Designing an antibody Fv against a Eubacteriales RNA-binding protein

The surface this antibody covers on its target, an RNA-binding protein from Eubacteriales (possibly just one domain), spans strands, loops and a stretch of helix, mixing hydrophobic and charged side chains. Nothing here is measured: every structure and outcome is computed.

Target: MVIYEQGGLVKSLSGHDKNEIFVILREEGEYLYLADGKTRTSDKPKRKNKKHVQIIHVKKEELNQKLVQGLPVTDVEIKTFIRHFKREN

Starting Fv: VH: QVQLVQSGAEVKKPGSSVKVSCKASGGTISKYLISWVRQAPGQGLEWMGGIVPKFGIINYAQKFQGRVTITADESTSTAYMELSSLRSEDTAVYYCARYEFTKTSSSSGKLELRVIWGQGTTVTVSS VL: QSALTQPASVSASPGQSITISCTGTSSDIGSGMGISWYQQHPGKAPKLLIFDVSKRPSGVSHRFSGSKSGNTASLTISGLQAEDEADYYCASRKFNGTRVFGTGTKVTVL

Numbering runs sequentially along each chain. Antibody residues carry a VH or VL label, and unlabelled residues are the target's. At the start, VH lies against K66, V68, Q69 and L71, while VL covers L25, R26, E28, Y33, D43, P45 and G70. Each variant is built on and compared with the working design, the best so far.

We begin in CDR-L3 with VL N96Q + G97E. Both original residues graze P72, and the asparagine also brushes D43. Predicted affinity falls, and no reliable binding mode emerges. Longer side chains or a new acid near D43 may suit this loop poorly, but the swaps can't be separated.

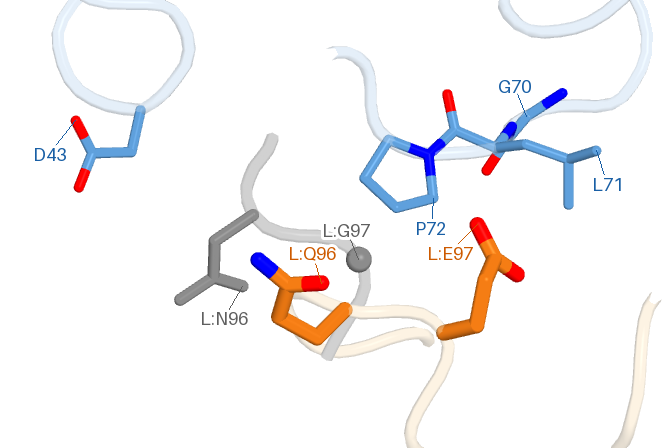
VL N96Q + G97E near target D43, G70, L71 and P72, with old side chains gray, new ones orange and target residues blue. The close-ups each come from a single predicted structure, whose polar contacts are dashed; the text follows the consensus of the predictions, so the two can differ.

VL F95W + N96F changes that asparagine along with its neighbour, whose ring rests against L25, R26, Y33, D43 and P45. This variant ranks far lower and has no dependable placement. Two bulkier aromatics may be more than the site can hold.

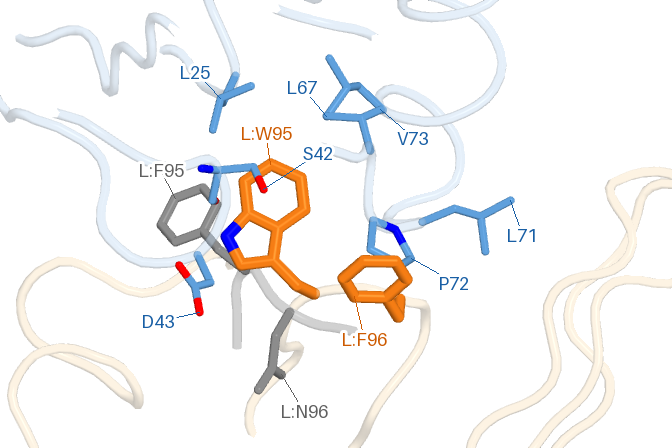
VL F95W + N96F laid onto the earlier design's pose, near target L25, D43, L67 and P72.

In VH Y32F + F55I, the CDR-H1 tyrosine skims Q69 and the CDR-H2 phenylalanine lies against K66 and L71. The result is a fall in predicted affinity. VH F32 makes no lasting contact, and VH I55 only grazes L71. Despite some new CDR-L3 contacts, VL F95 also loses Y33. A short, branched side chain plausibly covers K66 and L71 less well than a ring, though either swap could be responsible.

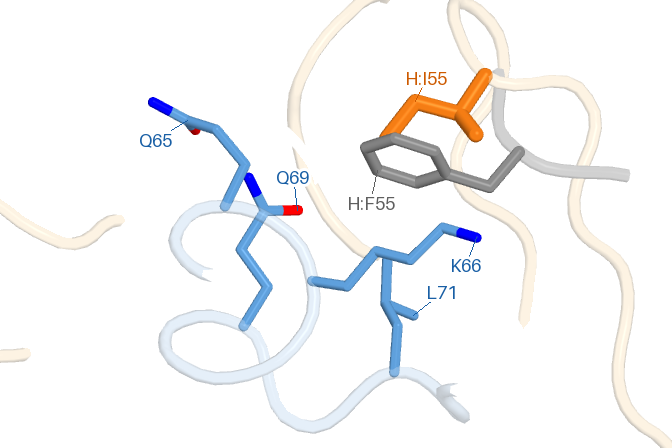
VH F55I beside target Q65, K66, Q69 and L71.

VH K103R replaces a CDR-H3 lysine with no consistent target contact. The ranking holds about level. Arginine keeps the charge and only brushes E5 and N64, apparently too lightly to matter.

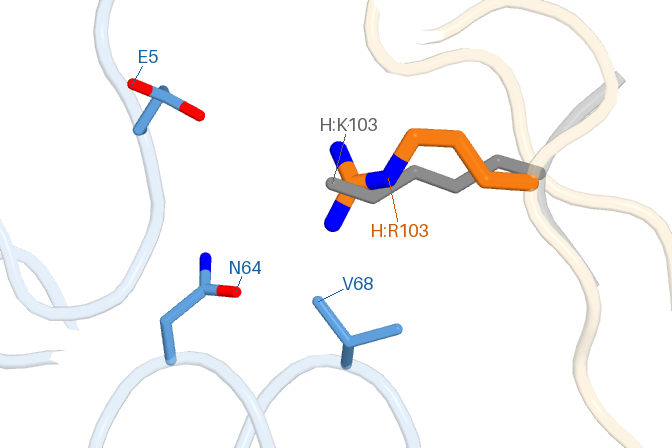
VH K103R with target E5, N64 and V68.

The next variant combines VH V52T + S107Y with VL F95Q. The valine sits against L71, the serine grazes I3, and the phenylalanine occupies the patch around L25 and P45. Predicted affinity falls sharply, leaving no trustworthy pose. Two hydrophobic contacts turn polar while a small residue grows, and any of these could contribute.

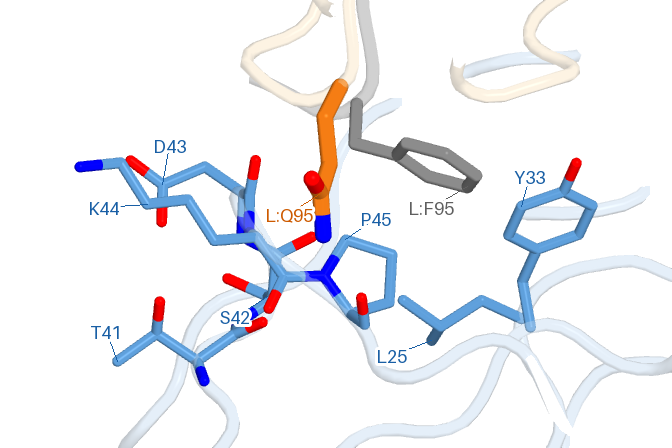
VL F95Q laid onto the earlier design's pose, near target L25, Y33, D43 and P45.

VH Y99L comes together with VL S31G + T98E. Only the CDR-L1 serine has a steady contact, with Y33. The variant ranks higher and becomes the working design. VL G31 just skims Y33 and the other two stay off the target, but VL M33 now presses against R26 and L67. The benefit may be indirect, through how the loops settle, and no single swap can claim it.

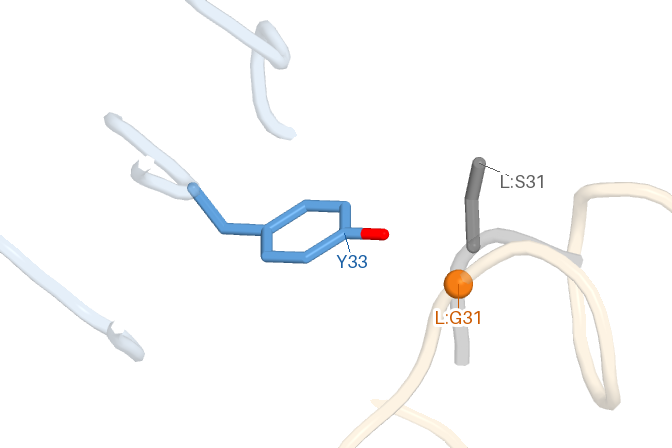
VL S31G next to target Y33.

VH F55Y adds a hydroxyl to the ring lying on K66 and L71. Predicted affinity hardly moves, and the swap is not kept. Tyrosine preserves both contacts, while VL M33 loses L67. The shared ring seems to do the work here.

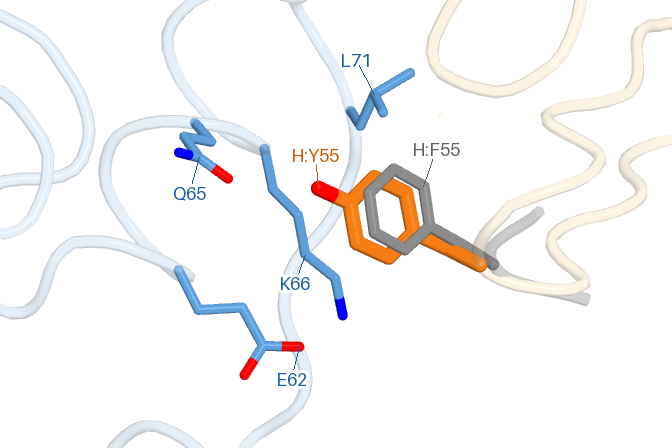
VH F55Y among target E62, Q65, K66 and L71.

VL F95V alters only the residue resting on L25, Y33, D43 and P45. Down goes the predicted affinity, by a wide margin, and the Fv finds no convincing placement. Valine is hydrophobic too, so the likely problem is shape: it cannot span what a flat phenyl ring covers.

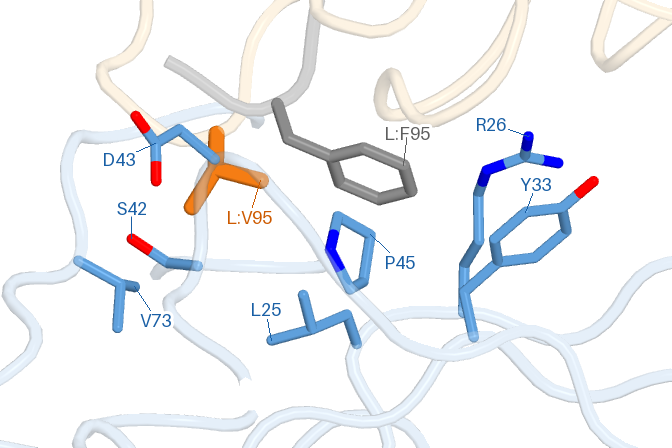
VL F95V with target L25, R26, Y33, D43 and P45.

VL F95I + N96D changes the same ring and the asparagine that skims D43 and P72. The pair ranks much lower, with the binding mode unresolved. Isoleucine may share valine's shortcoming, and aspartate could repel D43.

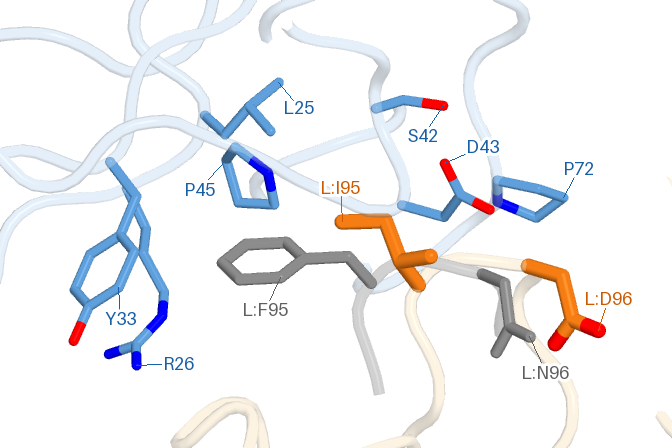
VL F95I + N96D near target L25, Y33, D43, P45 and P72.

VH F101Y with VL F95H swaps two rings, one in CDR-H3 against V68 and Q69, the other on the L25 and P45 patch. A large fall in predicted affinity follows, with no credible pose. Histidine is smaller and more polar than phenylalanine, so aromaticity alone may not suffice, although the tyrosine could share the blame.

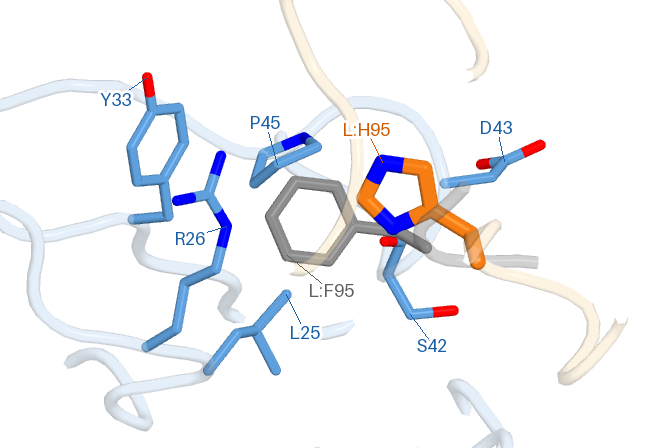
VL F95H beside target L25, R26, Y33, D43 and P45.

VL D52E lengthens the CDR-L2 acid that forms a salt bridge with R26. It ranks lower. Glutamate holds no steady contact, and a new one between VL R93 and G70 does not make up the difference. The bridge seems to depend on reach as well as charge.

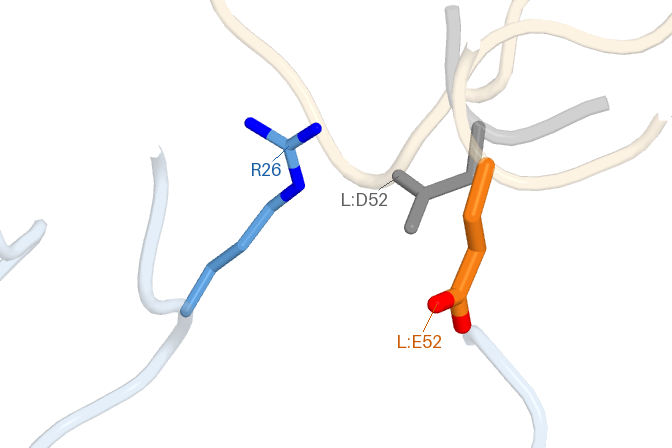
VL D52E and target R26.

Next is VH F101Q with VL V53H + F95T. The phenylalanines contact the V68 and L25 patches respectively, and the valine brushes R26 and E28. Predicted affinity falls steeply, and the complex has no well-defined arrangement. Losing both rings is a plausible cause, though the histidine's part is unknown.

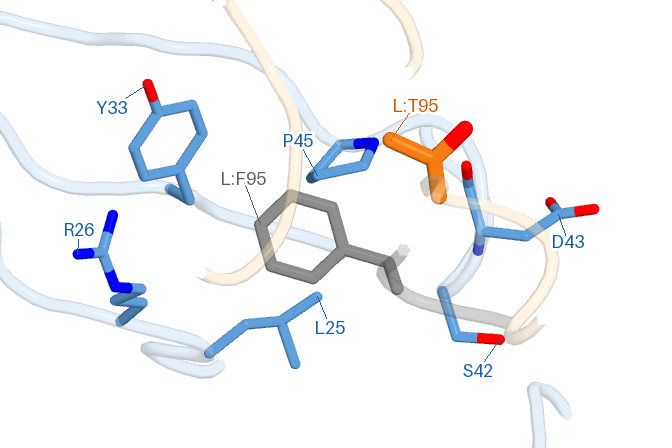
VL F95T laid onto the earlier design's pose, near target L25, Y33, D43 and P45.

VL G32S gives a side chain to a CDR-L1 glycine that grazes R26. Predicted affinity rises, so serine joins the working design. It still only skims R26, while VL F95 regains its contact with that arginine and VL M33 stops leaning on R26 and L67. Serine is less flexible than glycine and may steady the loop.

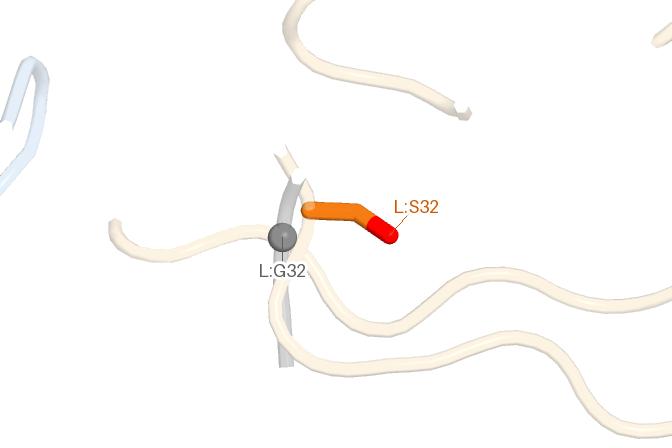
VL G32S, with no target residue near enough to be drawn.

VL S32D puts an acid in place of that serine at the edge of R26. The variant ranks far lower. It does gain a backbone hydrogen bond to R26, and VH L111 meets V68, but no new salt bridge forms and VH F101 loses a backbone hydrogen bond to Q69. The contacts don't fully explain so large a drop; perhaps an unpaired charge is costly here.

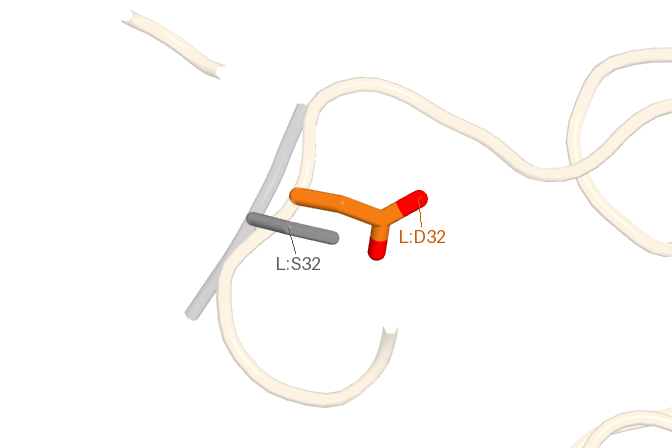
VL S32D, with no target residue in drawing range.

VH L33S + F55Y pairs a CDR-H1 leucine that brushes L71 with the ring on K66 and L71. This combination ranks higher, and both swaps carry forward. Each position keeps its contacts, VH L111 gains V68, and VH I57 loses L71. Since the tyrosine alone changed little on an earlier design, the smaller serine may be helping the loops settle, by itself or in concert with it.

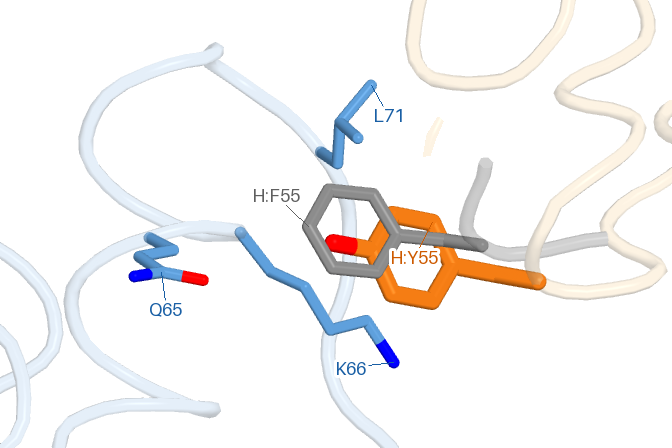
VH F55Y near target Q65, K66 and L71.

VH T104R changes a CDR-H3 threonine that has no regular contact with the target. Predicted affinity is essentially unchanged, and threonine stays. The arginine finds no partner either, which probably explains the indifference.

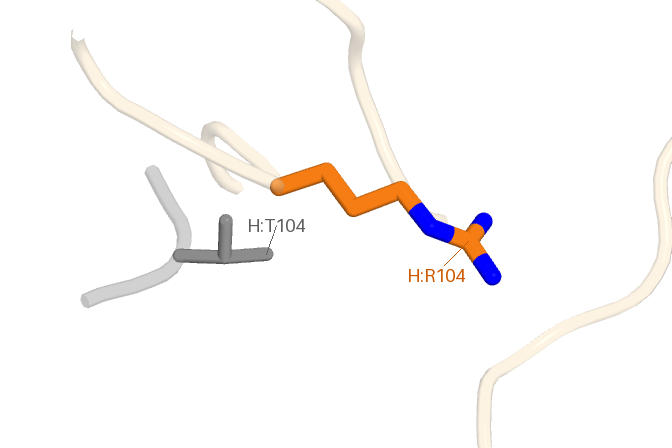
VH T104R, with no target residue close enough to show.

VL R99Q removes a charge from CDR-L3, at a residue with no lasting target contact. Predicted affinity rises substantially, and the swap is kept. Glutamine also stays off the target, but the pose shifts. VH V52 gains P72, VH I57 gains T74 and VH F101 gains G70, while VH Y55 leaves L71 and the VH F101 hydrogen bond to Q69 goes. VL K68 also moves away from the like-charged R26. Shedding the arginine's bulk or charge may let the Fv seat itself better.

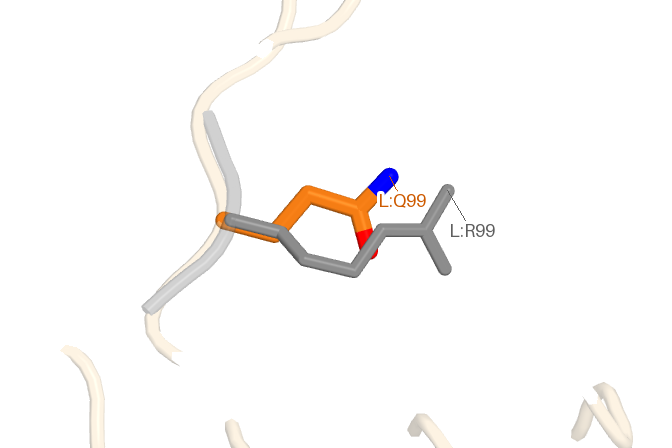
VL R99Q, with the old binder laid onto the new pose and no target residue near enough to draw.

That variant is the best overall. It carries VH L33S + F55Y + Y99L and VL S31G + G32S + T98E + R99Q, ranks far higher than the start, and has a confidently predicted interface.

Final Fv: VH: QVQLVQSGAEVKKPGSSVKVSCKASGGTISKYSISWVRQAPGQGLEWMGGIVPKYGIINYAQKFQGRVTITADESTSTAYMELSSLRSEDTAVYYCARLEFTKTSSSSGKLELRVIWGQGTTVTVSS VL: QSALTQPASVSASPGQSITISCTGTSSDIGGSMGISWYQQHPGKAPKLLIFDVSKRPSGVSHRFSGSKSGNTASLTISGLQAEDEADYYCASRKFNGEQVFGTGTKVTVL

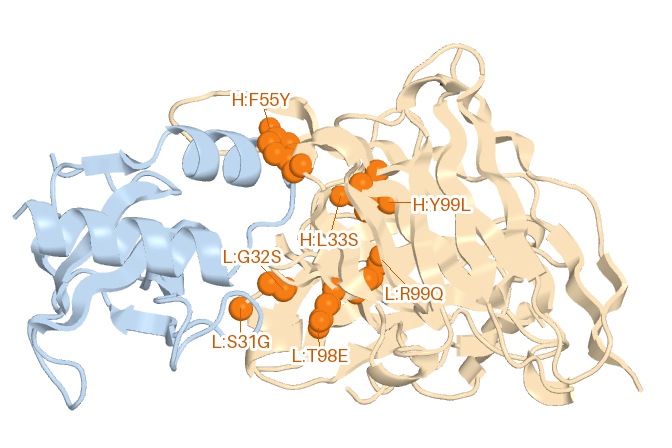
The whole final complex, with the target pale blue, the binder pale orange and side chains that differ from the start as orange spheres.

The predictions favor phenylalanine at VL 95, where it finally nestles against L25, R26, S42, P45 and L67 and shares a backbone hydrogen bond with V73. Every variant replacing it ranks far lower, though only valine is tried alone. R26 prefers the short acid VL D52 and takes backbone hydrogen bonds from VL S32 and M33, while VL K68 pairs with E28. Around the helix and following loop, the favored design offers rings and hydrophobic side chains: VH Y55 on K66, VH L111 on V68, VH F101 on Q69 and G70, and VH V52 and I57 on P72.

At the margins, the predictions favor serine at VL 32 and glutamine over arginine at VL 99, so residues with little direct contact deserve attention. They argue against aspartate at VL 32 and glutamate at VL 52 and, less certainly, against replacing VL N96 or giving up the ring at VH 55. Arginine at VH 103 or 104 brings no predicted benefit.